# Mutational analysis of a nanobody designed against an antibiotic biosynthesis monooxygenase

The target was a bacterial antibiotic biosynthesis monooxygenase.

Target sequence: MTGAAPARFYLSGRLLCASSDEAEIVARHLTEHICLSRAESGCLSFEVTQEGDPLVWRVEECFTDRAAFELHQTRARASDWGRATSAIARVYESWEAQAEDPGAEISG

Starting nanobody (both chains numbered sequentially): EVQLVESGGGLVQAGESLRLSCAASGSDISNYEVGWYRQPPGKQREGVAAILFSGLRIYAESVKGRFAISKANAKNTVYLQMNSLRPEDTAVYYCKVSDSLGDYWGQGTQVTVSS

A model of the two together, with the target as the first chain:
Amino acid sequence: MTGAAPARFYLSGRLLCASSDEAEIVARHLTEHICLSRAESGCLSFEVTQEGDPLVWRVEECFTDRAAFELHQTRARASDWGRATSAIARVYESWEAQAEDPGAEISG
Amino acid sequence: EVQLVESGGGLVQAGESLRLSCAASGSDISNYEVGWYRQPPGKQREGVAAILFSGLRIYAESVKGRFAISKANAKNTVYLQMNSLRPEDTAVYYCKVSDSLGDYWGQGTQVTVSS
């Protein structure tokens, strides 16, 4: 019983394509992957954005808890996305963390 | 290539505050994910706080409410305000900046909190 926002499961990082062929595979499957991921009840946010380098995608995801993330991983691994992109390198970090309350601010 | 220099560490008593700074050079860090990590004696490095690509600030549960991460883009500097310090906060603190292709780490600054 706490007065703070509950801890969430955050994942951030990069999907790193080795070639333009891998980048095409990502681009071909990405829209459906995002749609299905955002439809999961435990998915709070799901962002995948191609960087200036077309071989690099930035990933930022938030789930209600670790269990929700693990359910997401199971579904994604078994999907067309999972099969098509399984060989593509990923550099991710995950955190069980709390977000800062609104209103905290430091200007530069 | 980004170079990071931490400062602001030291020896303090439990309950006191410190502010860590991480000055970046070689690249503008305004759009990068930034974070603070710590390595307690004899343990693996662990995440403390981060500002994600979206701008969202997140904290490890053990420091939420006591620590505050910020970034002053005009000074190309990341800060960690550490309040209500405890002996278990004793560690070498590292800042990290992540661009599109890789991570950059500072050399670390020692924080020691005595009871």
């Amino acid at each position: 019983m706490t007065g703070a926002a509950p801890a969430r499961f955050y994942l951030s990082g990069r999907l790193l394509c080795a070639s333009s062929d891998e980048a095409e595979i990502v681009a071909r499957h990405l829209t459906e992957h995002i749609c299905l991921s955002r439809a999961e009840s435990g998915c709070l946010s799901f962002e995948v954005t191609q960087e200036g380098d077309p071989l690099v995608w930035r990933v930022e995801e938030c789930f209600t808890d670790r269990a929700a993330f693990e359910l997401h991983q199971t579904r994604a691994r078994a999907s067309d996305w999972g099969r098509a992109t399984s060989a593509i390198a990923r550099v991710y970090e995950s955190w069980e963390a709390q977000a800062e309350d609104p209103g905290a601010e430091i200007s530069g | 290539e980004v170079q990071l220099v931490e400062s602001g560490g030291g020896l303090v008593q439990a309950g006191e505050s410190l502010r860590l700074s991480c000055a970046a050079s070689g690249s503008d860090i305004s759009n990068y994910e930034v974070g603070w990590y710590r390595q307690p004696p004899g343990k693996q490095r662990e995440g403390v706080a981060a500002i994600l690509f979206s701008g969202l600030r997140i904290y490890a549960e053990s420091v939420k409410g006591r620590f505050a991460i910020s970034k002053a883009n005009a000074k190309n500097t990341v800060y960690l305000q550490m309040n209500s310090l405890r002996p278990e906060d004793t560690a070498v603190y590292y800042c990290k900046v992540s661009d599109s292709l890789g991570d950059y780490w500072g050399q670390g600054t020692q924080v020691t909190v005595s009871s």

All structures and effects described here were predicted by computation, and none was measured experimentally.

## CDR3 and the target surface around Arg14

The first mutant, S100D, replaced a CDR3 serine that hydrogen-bonded to and lay against target Glu51. Predicted binding was much weaker, and no reliable complex emerged. In this background, a carboxylate placed near Glu51 may have been repelled. The starting design remained the parent.

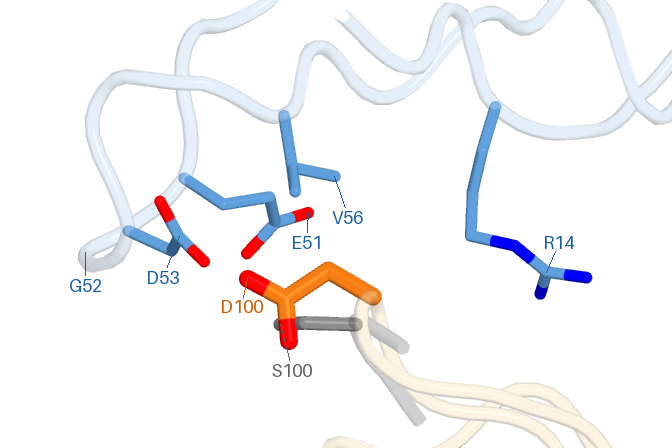
S100D laid onto the parent's pose near target Arg14, Glu51 and Asp53, with the old side chain gray, the new one orange and target residues blue. The close-ups each come from a single predicted structure, whose polar contacts are dashed; a bond that most other predictions lack is treated as absent in the text.

L101Y changed the neighboring leucine, which only grazed target Arg14, Asp53 and Val56. Predicted affinity was far higher, and this mutant became the parent. The tyrosine rested against Asp53 and Val56 and hydrogen-bonded to Asp53, probably because it combines a broad ring with a polar tip.

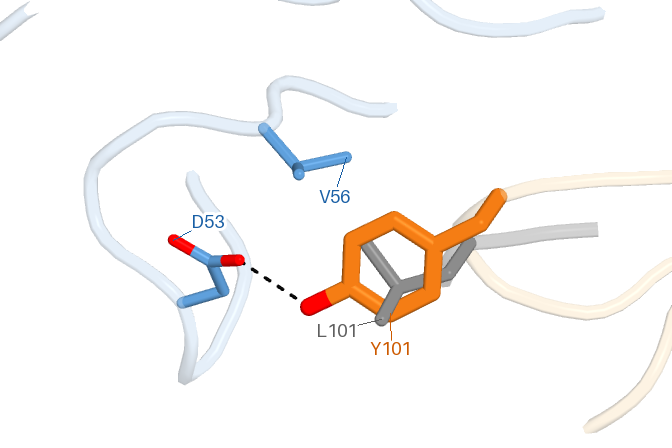
L101Y with target Asp53 and Val56.

D103A removed the binder carboxylate that formed a salt bridge with target Arg14. Predicted binding was greatly reduced. The mutant had no dependable pose, suggesting that this charge pair helped anchor CDR3.

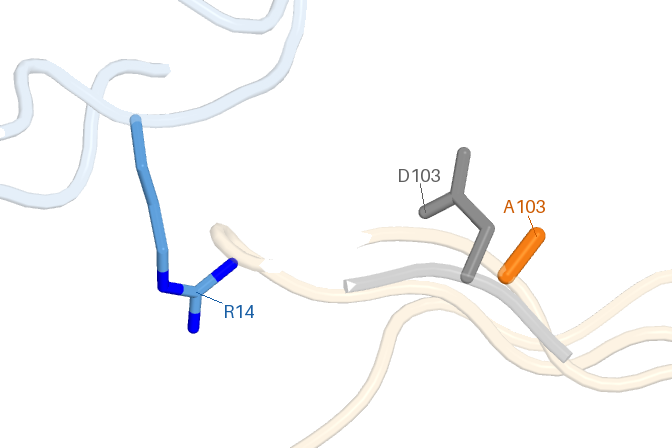
D103A with target Arg14.

## CDR2 and its neighboring loops along the target strands

L52I and F53L were combined in CDR2, where Leu52 lay against target Glu60 and Phe53 covered target Arg58, Val59 and Glu60. The pair had much lower predicted affinity and could not be placed with confidence. Either the altered branching at 52 or the loss of the ring at 53 could have spoiled the fit.

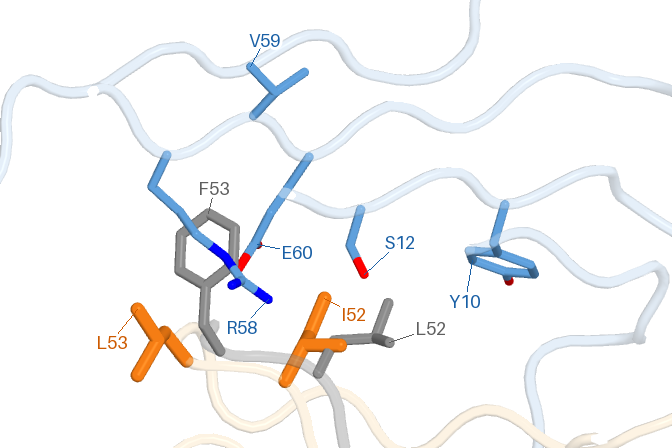
L52I and F53L with target Tyr10, Arg58, Val59 and Glu60.

The next mutant carried Y59I and S100R. Binder Tyr59 paired its backbone with target Gln98 and leaned on target Glu100, while binder Ser100 hydrogen-bonded to target Glu51. Predicted binding was far weaker. The isoleucine preserved the tyrosine's contacts, and the arginine formed a salt bridge with Glu51, but binder Tyr37 lost its hydrogen bond to target Glu93 and binder Ile58 left target Ala99. The new contacts apparently did not offset these losses, and neither mutation could be singled out.

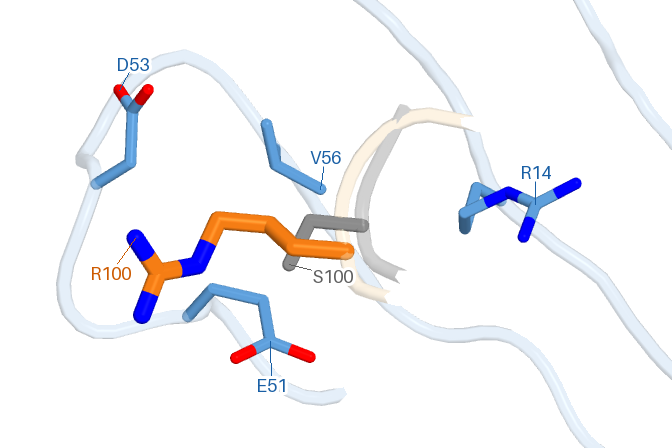
S100R with target Arg14, Glu51, Asp53 and Val56.

L52W enlarged the binder leucine resting on target Glu60. The result was a large reduction in predicted binding. Although tryptophan also reached target Tyr10, Leu11 and Ser12, binder Ser54 lost its backbone hydrogen bond to Glu60, and binder Arg57 and Ile58 lost packing against target Glu100 and Ala97, respectively. The bulky indole probably displaced the rest of the loop.

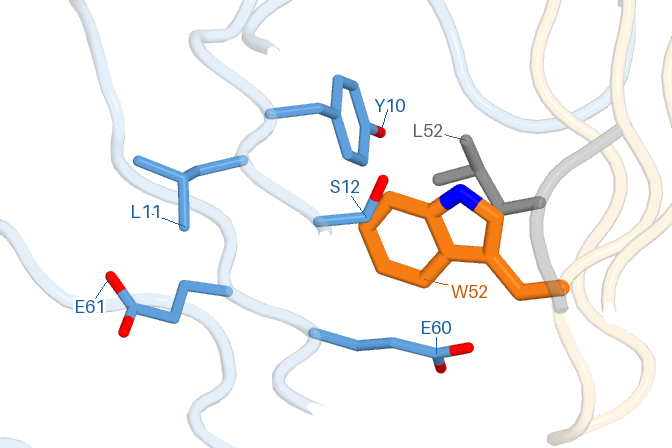
L52W with target Tyr10, Leu11, Ser12 and Glu60.

N31D altered a CDR1 asparagine with no consistent target contact, and the accompanying F53W replaced the ring lying across target Arg58, Val59 and Glu60. Predicted binding was stronger, and both mutations passed into the new parent. The tryptophan lay on Arg58, which the aspartate only brushed. A larger aromatic face and a nearby negative charge could each suit an arginine, but their contributions were not separated.

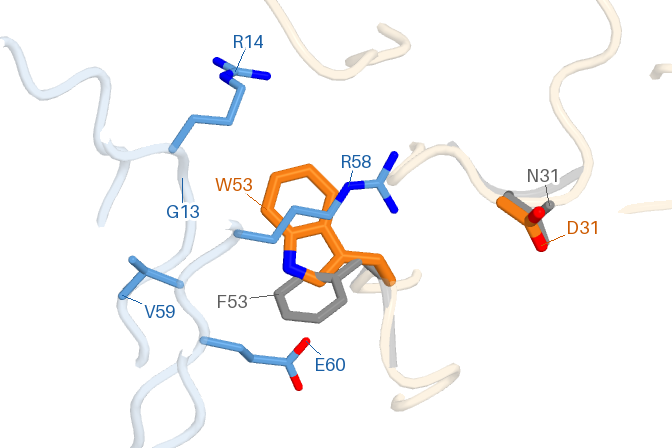
N31D and F53W with target Arg14, Arg58 and Glu60.

## CDR1 and CDR3 near target Ser12 and Arg58

E33N and G102P changed a binder glutamate hydrogen-bonded to target Ser12 and a binder glycine in marginal contact with target Arg14. Predicted affinity was much lower. The asparagine kept the bond to Ser12, but the proline made no lasting contact, and binder Ser100 and Tyr101 lost their hydrogen bonds to target Glu51 and Asp53. Proline's rigid backbone may have distorted CDR3, although it was not tested alone.

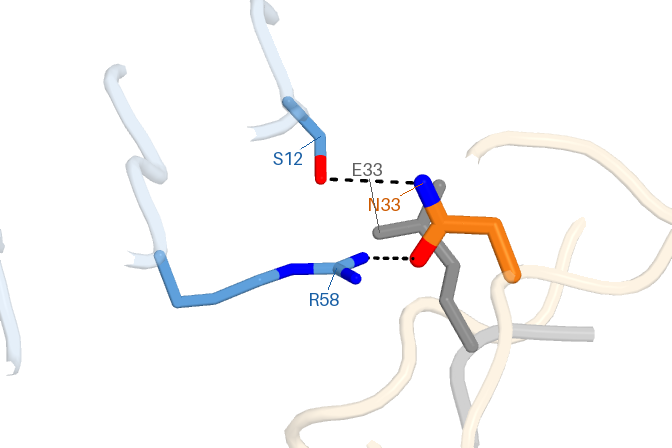
E33N with target Ser12 and Arg58.

S100D was then made in the current parent, whose serine still hydrogen-bonded to target Glu51. Predicted binding was essentially unchanged, and the parent was retained. The aspartate formed a salt bridge with target Arg58, lay against target Val56 and made a backbone hydrogen bond to target Arg14, apparently an even trade. The mutations acquired since its first test may have allowed this arrangement.

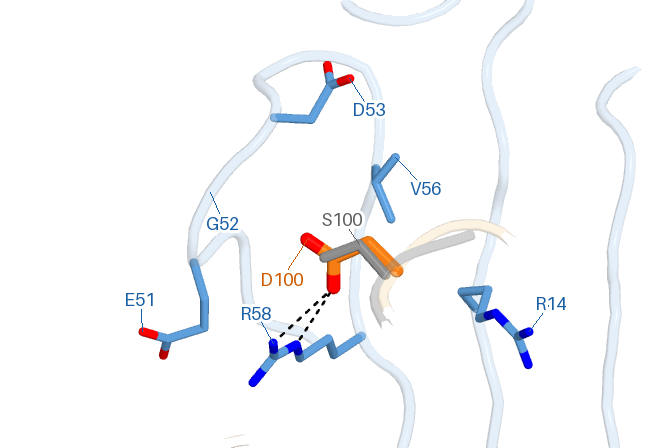
S100D with target Arg14, Glu51, Val56 and Arg58.

Another mutant paired S100D with E33K, replacing both the binder serine bonded to target Glu51 and the binder glutamate bonded to target Ser12. Predicted binding was improved, and the double mutant became the parent. Binder Asp100 made the same contacts as before, while Lys33 kept the Ser12 bond and added a salt bridge to target Glu93. Because S100D alone had been neutral, the gain pointed to E33K, at least alongside Asp100. In the starting design, binder Glu33 had sat close to Glu93, so the reversal plausibly turned repulsion into attraction.

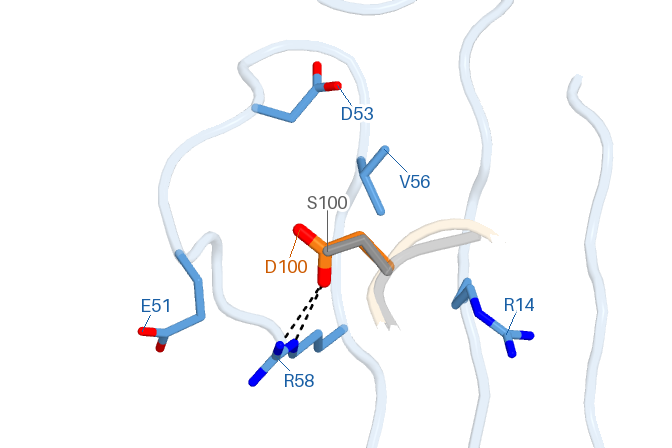
S100D with target Arg14, Val56 and Arg58.

## The CDR2 turn at target Glu60

L52F and S54L replaced the binder leucine lying on target Glu60 and the binder serine that hydrogen-bonded to it through both side chain and backbone. Predicted affinity stayed about the same, so neither was adopted. The phenylalanine extended to target Tyr10 and Ser12, and the leucine touched target Glu47 and Glu60 while keeping the backbone bond. The added packing may have balanced the loss of the serine hydroxyl and of binder Tyr101's contact with target Val56.

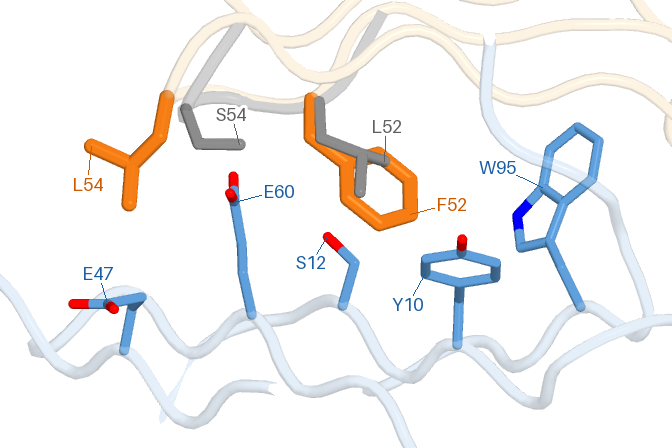
L52F and S54L with target Tyr10, Ser12, Glu47 and Glu60.

L52T put a smaller, polar residue in place of the same leucine against target Glu60. This made predicted binding much weaker. Threonine scarcely reached Glu60, and binder Arg57 and Tyr59 each lost an interaction with target Glu100. Position 52 thus seemed to need enough hydrophobic volume to seat the loop, though less than that of tryptophan.

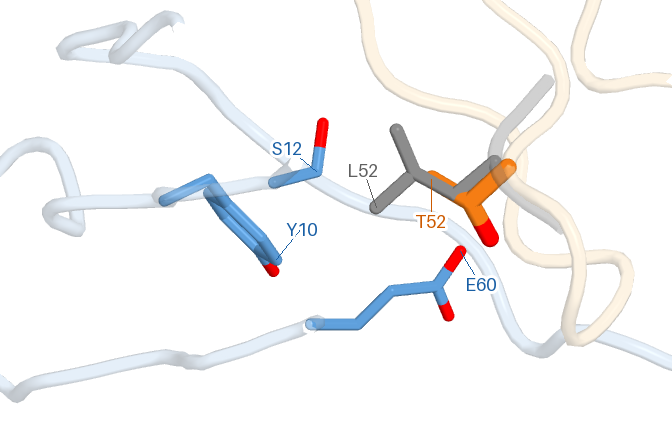
L52T with target Tyr10, Ser12 and Glu60.

## The Arg14 and Trp95 regions of the target

S98W and D103Q changed binder Ser98, which lightly touched target Arg14, and binder Asp103, its salt-bridge partner. Predicted binding was sharply reduced, with no trustworthy pose. Loss of the charge could explain this, as with D103A, but crowding by tryptophan could also have contributed.

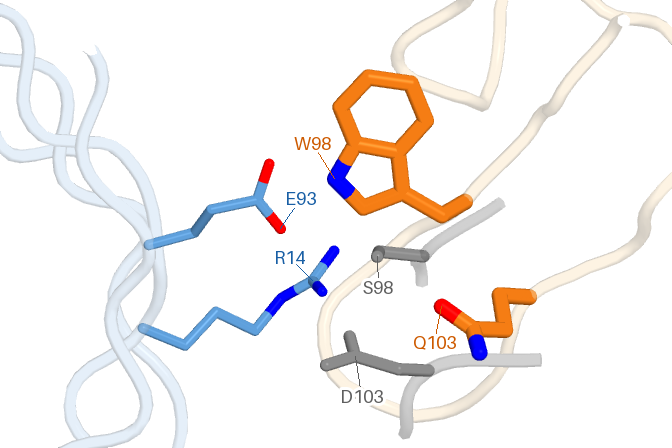
S98W and D103Q with target Arg14 and Glu93.

I58S was combined with Y59R. Binder Ile58 nestled among target Tyr10, Trp95, Ala97 and Ala99, while binder Tyr59 bonded to target Gln98 and Glu100. Predicted affinity was far lower. The serine touched Tyr10 and hydrogen-bonded to Trp95 but reached neither alanine, and the arginine kept the backbone pairing without the hydrogen bond to Glu100. The nanobody shifted, taking its Tyr37 and Ala50 off Trp95, possibly because serine left the hydrophobic patch underfilled.

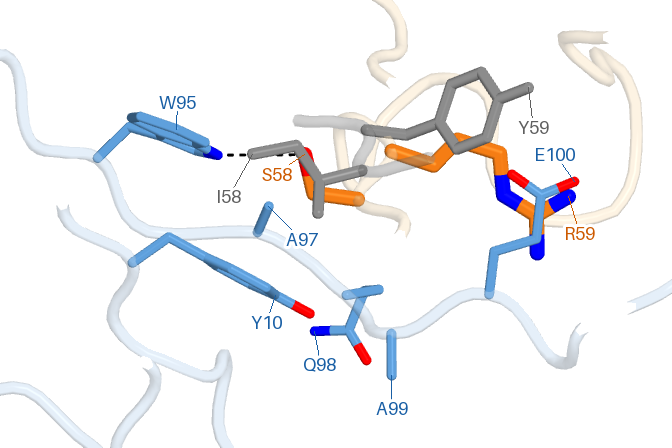
I58S and Y59R with target Tyr10, Trp95, Gln98 and Glu100.

I58T changed the same isoleucine on the target's Tyr10 and Trp95 patch, while D100W replaced the binder aspartate paired with target Arg58. The mutant showed much weaker predicted binding and no well-defined complex. Reduced hydrophobic packing, the missing salt bridge and the tryptophan's bulk were all possible causes.

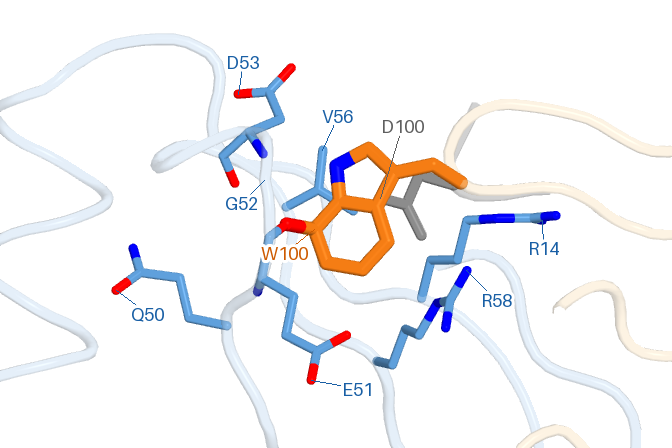
D100W with target Arg14, Glu51, Val56 and Arg58.

D100S and D103S removed the CDR3 charges paired with target Arg58 and Arg14, respectively. Predicted binding was greatly reduced. Binder Ser100 regained its hydrogen bond to target Glu51, but Ser103 hardly met Arg14. Since serine and aspartate had been comparable at 100 in the preceding parent, position 103 was the likelier cause.

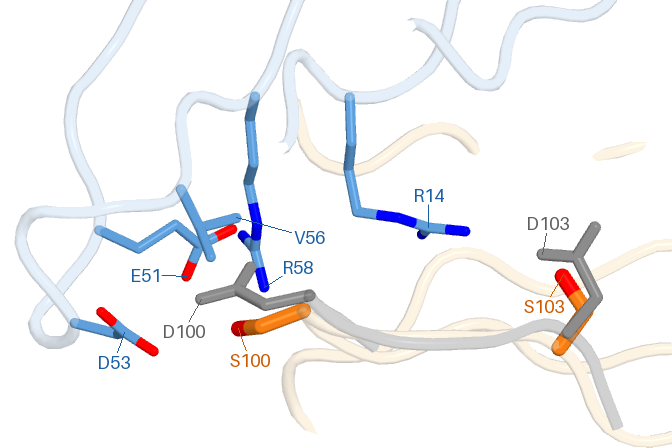
D100S and D103S with target Arg14, Glu51 and Arg58.

I58M alone replaced the binder isoleucine that contacted target Tyr10, Trp95, Ala97 and Ala99. Predicted affinity was markedly lower. Methionine retained the aromatic partners but lost the alanines, and binder Arg57 and Tyr59 loosened their hold on target Glu100. Hydrophobicity alone was evidently insufficient, and isoleucine's compact, branched shape probably mattered.

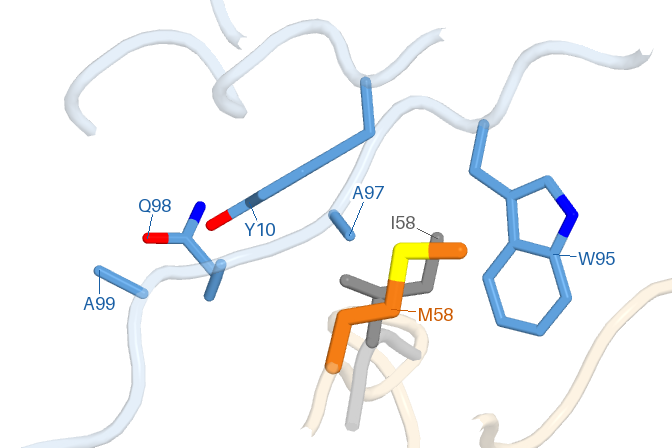
I58M with target Tyr10, Trp95, Ala97 and Ala99.

I58F and D103N replaced that isoleucine in the target's hydrophobic patch and the aspartate bridging to target Arg14. Predicted binding was much weaker, and the mutant's placement was uncertain. The ring may have fitted poorly, and asparagine lacks aspartate's charge, but the two effects could not be distinguished.

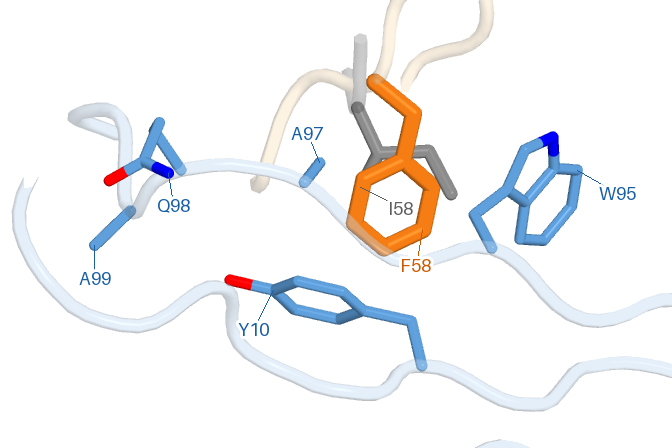
I58F with target Tyr10, Trp95, Ala97 and Ala99.

W53R was paired with D100S. In this parent, binder Trp53 covered target Gly13, Arg14, Arg58 and Glu60, and binder Asp100 formed a salt bridge with Arg58. Predicted affinity was far lower, and no convincing complex was obtained. Exchanging a ring for a positive charge beside these arginines was plausibly unfavorable, although D100S may have contributed.

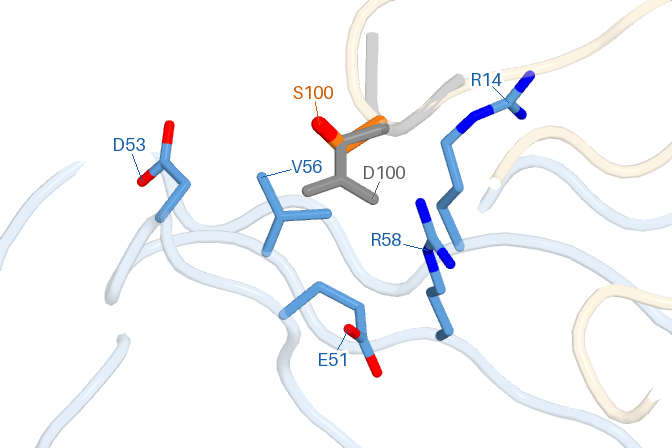
D100S laid onto the parent's pose near target Arg14, Glu51 and Arg58.

## The interface as a whole

The best design carried N31D, E33K, F53W, S100D and L101Y. Its predicted binding was far stronger than that of the starting nanobody, and its interface was modelled with confidence.

Final sequence: EVQLVESGGGLVQAGESLRLSCAASGSDISDYKVGWYRQPPGKQREGVAAILWSGLRIYAESVKGRFAISKANAKNTVYLQMNSLRPEDTAVYYCKVSDDYGDYWGQGTQVTVSS

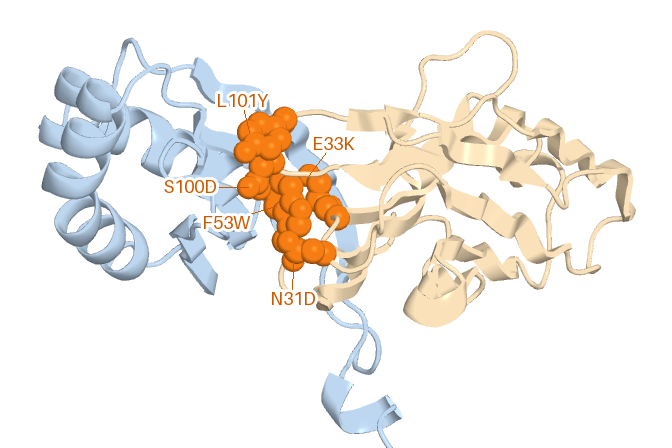
The final complex, with the target pale blue, the binder pale orange and side chains that differ from the start shown as orange spheres.

The predictions favored a binder that matched the target's charges locally. They supported aspartate at binder position 103 against target Arg14, and lysine at 33 which, with binder Lys96, paired with target Glu93. Around target Arg58 they favored tryptophan at binder position 53 together with aspartate at 31, while position 100 accepted serine or aspartate depending on the background. Tyrosine at binder position 101, against target Asp53 and Val56, gave the largest predicted gain.

In CDR2, the predictions favored a close fit: isoleucine at 58 on the target's Tyr10 and Trp95 patch, a medium-sized hydrophobic residue such as leucine at 52, and Arg57 and Tyr59 paired through their backbones with target Glu100 and Gln98. They argued against neutralizing binder Asp103, reshaping Ile58, placing threonine or tryptophan at 52 and, less directly, introducing arginine at 53 or proline at 102. New contacts did not improve predicted binding when they came at the expense of this CDR2 arrangement.